# Fitting a nanobody to a putative HNH endonuclease

This site asks a binder to solve two chemical problems at once. It offers aromatic rings, a methionine and a proline, which favor close nonpolar contact. Among them lie acids, amides and backbone groups, which need hydrogen-bond partners if they are to give up their water.

The target is a putative DNA-binding HNH endonuclease from Perisivirus Pr, possibly a single domain of it, and the binder is a nanobody. All structures and binding outcomes here come from computation rather than measurement.

Target sequence: MDYDCISKLIKYSPESGKLFWVKRDDVCKSWNTRYAGKEAFTATLNGYKYGKILGKNYYAHRIAWLIMNGEFADEIDHIDGNRSNNIYNNLRSVSHQNNMKKYNYAVKQ

Starting nanobody: QVQLQESGGGLVQAGGSLRLSCAASGRTFSTYGAGWFRQAPGKEREFVAAISPSGWYTNYADSVKGRFTISRDNAKNTVYLQMNSLKPEDTAVYYCAAGRLHLIRSGRVYWGQGTQVTVSS

Co-folded model of the target and the binder:
Amino acid sequence: MDYDCISKLIKYSPESGKLFWVKRDDVCKSWNTRYAGKEAFTATLNGYKYGKILGKNYYAHRIAWLIMNGEFADEIDHIDGNRSNNIYNNLRSVSHQNNMKKYNYAVKQ
Amino acid sequence: QVQLQESGGGLVQAGGSLRLSCAASGRTFSTYGAGWFRQAPGKEREFVAAISPSGWYTNYADSVKGRFTISRDNAKNTVYLQMNSLKPEDTAVYYCAAGRLHLIRSGRVYWGQGTQVTVSS
């Protein structure tokens, strides 16, 4: 999924770091009553916020970056080390080559 | 590749208003952030405003907050700067910018050619 698809489904608050479901014209009213305007990506995995969009799993920080920049970053770092803090100013794009030089980290999830 | 062309500059009295437009070429412009910068004679180019690809998120220099509004129409590949309550110190060449939002303030962007805005007292 790319920016054009995801940006129609999710709204991001850069100041709070929260993601929200957008009201949709292509779903039944009961879905909009239940979900539209409500916080998305509230589940956690290893401290990261995550959720599902159209049957696919995503980390919240990757969606937040996509919404703000129009493309996915290769890697995203949480500046304060808090994996659940997705305020935009806490997110930093890191190059793959810089990651390999600075960090020895596990195989990608 | 993104090409940008500004328009709407001109001479205006203090207290007046102008609307600048920036027409963009490129199939991916709707996924880029955009912004406006300005440069007065003998001064460094300075940030004025930025807008996210969707148009939902905006940021402004303190000197223009409450007076200027950035917006975009992605169907027309166009970014706007509505300038109200203009002051003589707003006199500058105004440049449209496009790029990834996180790079806008650092100037790692595509630039337009600029449009002159002159505010007379």

Numbering runs sequentially along each chain, without an antibody scheme. Initially, the nanobody's CDR1 loop meets target Y3 and G70. CDR2 reaches target Y3, K11, Y12, P14 and M68, while CDR3 lies against W65, M68, N69 and E71. Every mutation is in the nanobody and is judged against the parent sequence, meaning the best design so far.

## H102N

The model suggests that H102N leaves affinity far lower than before. In CDR3, H102 rests against target W65 and N69 and hydrogen bonds to N69 through both backbone and side chain. The mutant cannot be placed reliably on the target. Asparagine can still form hydrogen bonds, but it probably lacks the reach and flat ring surface that suit histidine here. H102 stays.

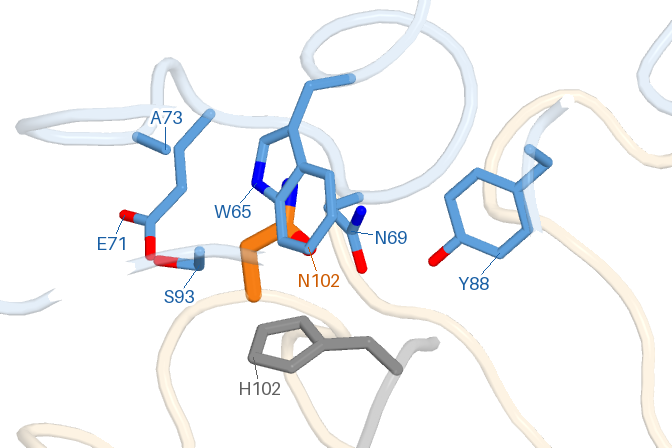
H102N laid onto the parent's pose near target W65 and N69, with the old side chain gray, the new one orange and target residues blue. The close-ups each come from a single predicted structure, whose polar contacts are dashed; only those that persist from model to model count as bonds in the text.

## T31S

For T31S, the predicted verdict is strongly destabilizing for binding. T31, in CDR1, sits against target Y3 and G70, whereas the serine mutant has no dependable binding geometry. Serine keeps the hydroxyl and loses only a methyl group. That methyl may fill a small space at the interface, or threonine's branching may steady the loop. The parent sequence is kept.

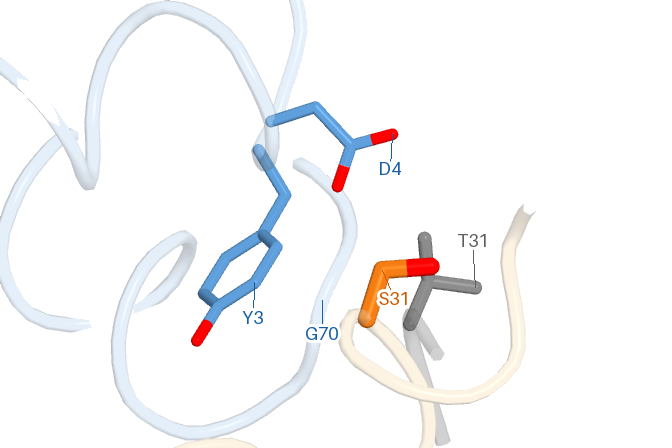
T31S beside target Y3, D4 and G70.

## P53K

The computed call for P53K is that binding is sharply down. P53, in CDR2, lies against target Y3 and M68, and with lysine the model finds no convincing arrangement of the complex. A compact ring that restrains the backbone has become a long, flexible, charged chain. The loss plausibly reflects both a looser loop and poorer nonpolar contact, and proline remains.

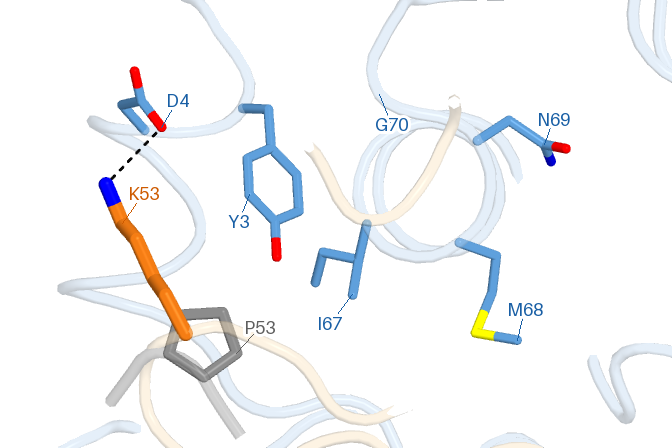
P53K near target Y3, I67 and M68.

## S30Y

In the modelled complex, the S30Y mutant binds more favorably than the parent sequence. S30, in CDR1, only grazes target Y3 and D4. Tyrosine settles against both of these helical residues and adds a hydrogen bond to D4. Its broad ring and polar tip seem well matched to an aromatic residue next to an acid. S30Y is carried forward.

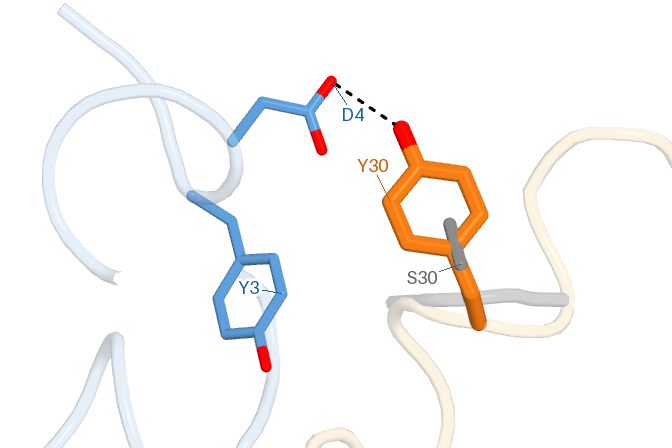
S30Y alongside target Y3 and D4.

## S54Q

Predicted affinity is higher with S54Q than before. In the current parent, S54 of CDR2 makes only faint contact with target Y3. Glutamine extends to S7 and I67 as well, though all these contacts are light. Meanwhile, nanobody S52 comes to rest on target M68, so the benefit may come partly from a resettling of the loop. S54Q joins the parent sequence.

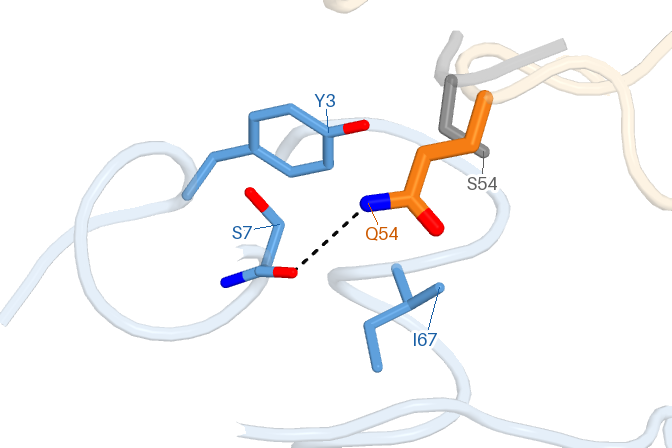
S54Q with target Y3, S7 and I67.

## W56S

The computed verdict on W56S is stabilizing for binding. W56, in CDR2, leans on target K11, while the much smaller serine contacts P14 instead. Tryptophan offers far more surface, but that helps only if the surrounding residues can accommodate it. Removing the ring may let CDR2 sit more comfortably against the target loop that holds P14. W56S is carried forward.

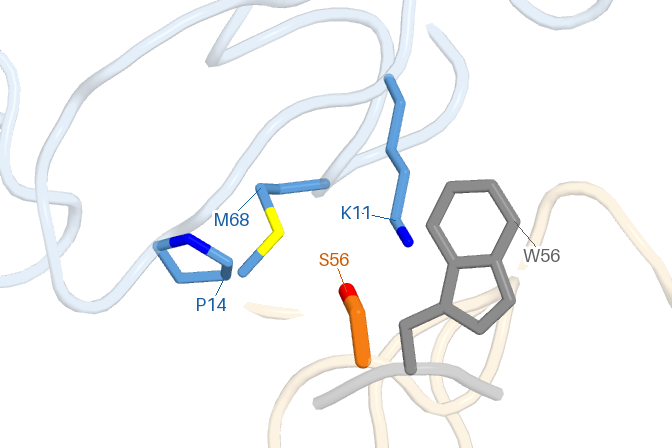
W56S near target K11, P14 and M68.

## S52D

For S52D, the prediction is that binding is essentially flat. Serine and aspartate at this CDR2 position both lie against target M68, although the mutant loses the contact between nanobody S56 and target P14. The new carboxylate finds no charged partner, and the position appears to tolerate either short polar side chain. With no clear gain, S52 stays.

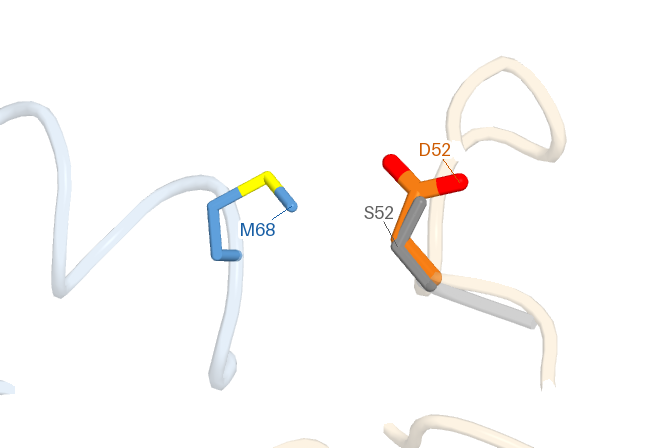
S52D next to target M68.

## R108K

The R108K mutant is expected to bind about as favorably as the parent sequence. Neither arginine nor lysine at this CDR3 position keeps a persistent contact with the target. The mutation preserves positive charge away from the main interface, which probably explains why it matters so little. R108 is retained.

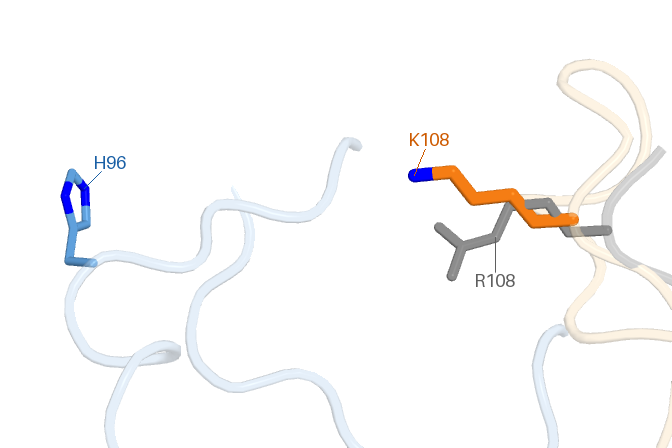
R108K shown with target H96.

## L101K

The model puts affinity far lower after L101K. In CDR3, L101 nestles against target M68 and Y88 and makes a backbone hydrogen bond to N69. The mutant yields no trustworthy complex. Lysine could in principle keep the backbone bond, so the likelier problem is its side chain, which trades leucine's branched hydrocarbon for a charge that is costly to bury. L101 stays.

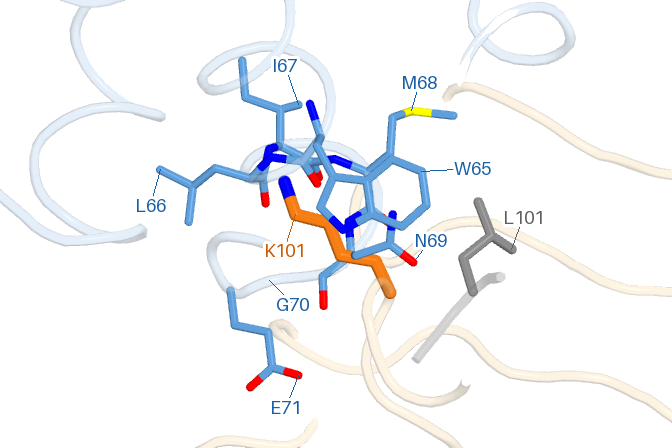
L101K laid onto the parent's pose near target W65, M68 and N69.

## S56Y

S56Y is predicted to be destabilizing for binding. Serine contacts target P14, but tyrosine holds no lasting contact with the target. Aromatic rings often stack well on proline, yet this one does not take up that opportunity. Together with the earlier tryptophan result, this suggests that bulk is poorly accommodated at this part of CDR2. Serine is kept.

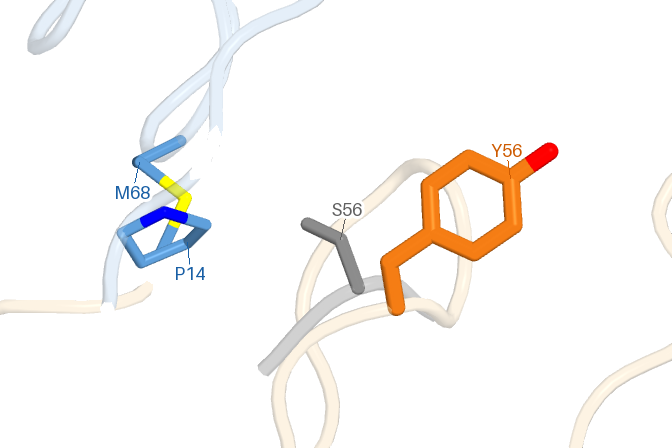
S56Y near target P14 and M68.

## Y30W

The modelled call for Y30W is that binding is down. Like tyrosine, tryptophan lies against target Y3 and D4 and hydrogen bonds to D4, so the contacts do not explain the difference. The larger ring, with its differently placed donor, may make the same interactions with poorer geometry. Y30 remains.

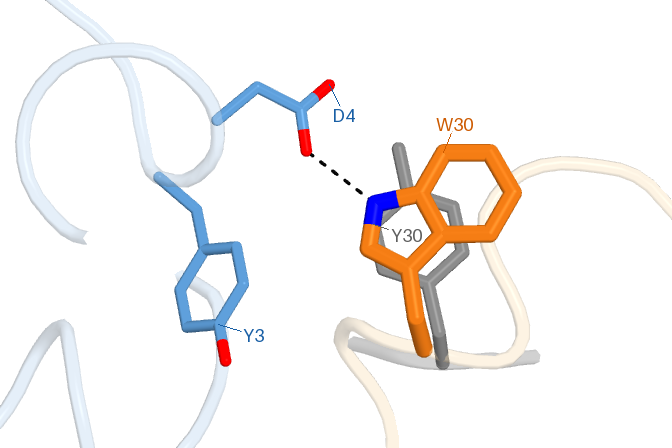
Y30W alongside target Y3 and D4.

## T31Y

In the computed complex, the T31Y mutant binds far less favorably than the parent sequence. T31 now contacts only target Y3, while tyrosine reaches both Y3 and G70. The extra contact evidently does not ensure a better fit. Since serine also fares badly, the position may need threonine's particular size and shape, with a ring crowding the interface. T31 stays.

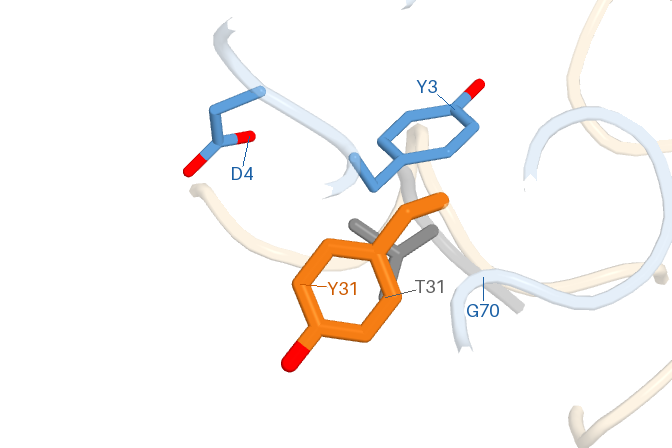
T31Y beside target Y3, D4 and G70.

## T31L

The model suggests that T31L lowers affinity, though less severely than T31Y. Leucine keeps threonine's contact with target Y3 and adds G70, so nonpolar contact alone seems insufficient. Of the residues tried here, only threonine branches at the carbon next to the backbone and combines a methyl with a hydroxyl. Either feature could matter, and T31 is retained.

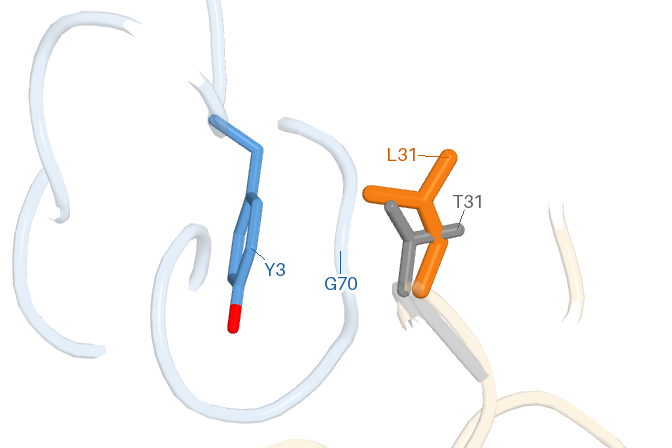
T31L beside target Y3 and G70.

## S56F

For S56F, the predicted effect on binding is destabilizing. Serine's contact with target P14 disappears, phenylalanine finds no stable replacement, and the nanobody shifts on the target. Phenylalanine lacks tyrosine's hydroxyl, so that group is unlikely to be what troubles S56Y. Tryptophan, tyrosine and phenylalanine all trail serine, which points to ring bulk as the shared problem. S56 stays.

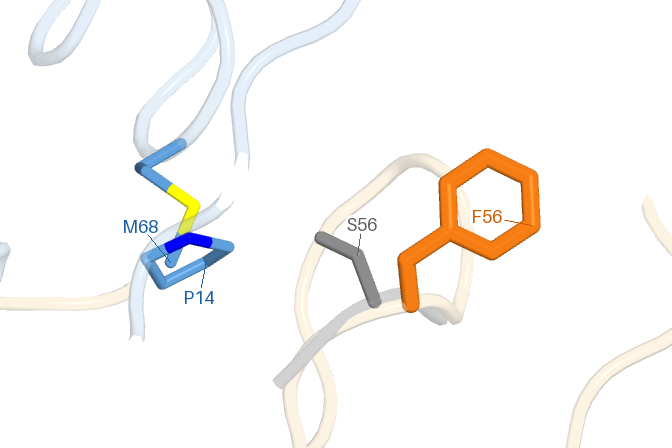
S56F near target P14 and M68.

## P53S

The prediction for P53S is that binding is far down. In this parent, proline rests on target M68. Serine gives up that contact and forms hydrogen bonds to target Y3 and the backbone of I67. These bonds apparently cannot repay the loss, perhaps because they only replace bonds to water. As with lysine, the likely cost is losing proline's rigidity and nonpolar fit. P53 remains.

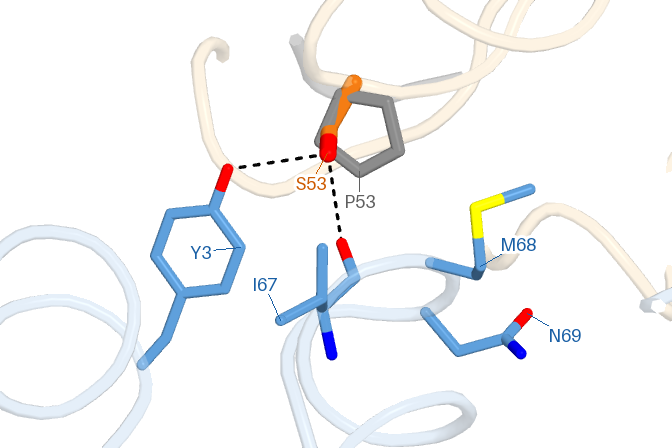
P53S among target Y3, I67, M68 and N69.

## Y57R

The Y57R mutant is modelled as binding much less favorably than the parent sequence. Y57, in CDR2, spans target P14, M68 and Y88 and hydrogen bonds to N89. With arginine, no well-defined complex emerges. Arginine can donate hydrogen bonds, but its flexible, charged chain is probably a poor substitute for a ring among these largely nonpolar neighbors. Y57 is kept.

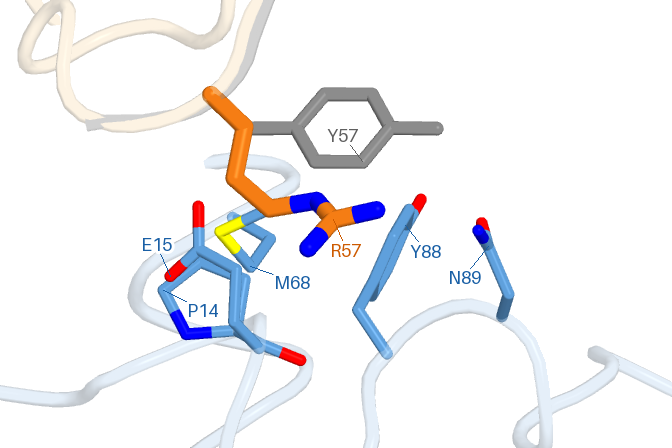
Y57R laid onto the parent's pose near target P14, M68, Y88 and N89.

## The design with S30Y, S54Q and W56S

The best design carries S30Y, S54Q and W56S. It is predicted to bind far better than the starting nanobody, and its interface is modelled with confidence. In this complex, Q54 hydrogen bonds to target Y3, a firmer interaction than the light contacts seen when it is introduced.

Final nanobody: QVQLQESGGGLVQAGGSLRLSCAASGRTFYTYGAGWFRQAPGKEREFVAAISPQGSYTNYADSVKGRFTISRDNAKNTVYLQMNSLKPEDTAVYYCAAGRLHLIRSGRVYWGQGTQVTVSS

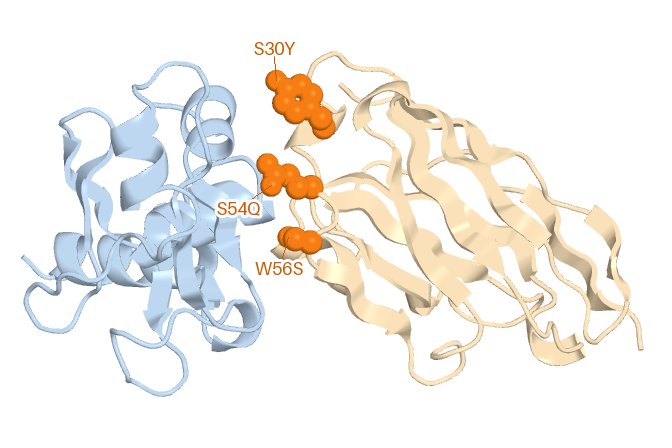
The whole final complex, with the target pale blue, the nanobody pale orange and the side chains that differ from the start as orange spheres.

## What this target wants from a binder

The predictions favor close, largely nonpolar contact around target M68, with hydrogen bonds nearby. Nanobody P53, Y57 and L101 supply that contact through a rigid ring, an aromatic side chain and a branched hydrocarbon. H102 adds a polar ring against target W65 and N69. R100 hydrogen bonds to the target's N69 backbone and forms a salt bridge with E71, although no mutant tests its importance.

Around target Y3 and D4, the predictions favor tyrosine at nanobody position 30, threonine at 31 and the longer polar reach of glutamine at 54. Near target P14, position 56 does best with a small serine. Position 52 tolerates serine or aspartate, and position 108 either arginine or lysine.

The changes to avoid, on these predictions, are positive charges at nanobody positions 53, 57 and 101, aromatic bulk at 56, and tryptophan at 30. So are the loss of proline at 53, asparagine at 102, and either shrinking or enlarging T31. Here, an added contact or hydrogen bond seems to help only when the side chain also fits the space and the loop that carries it.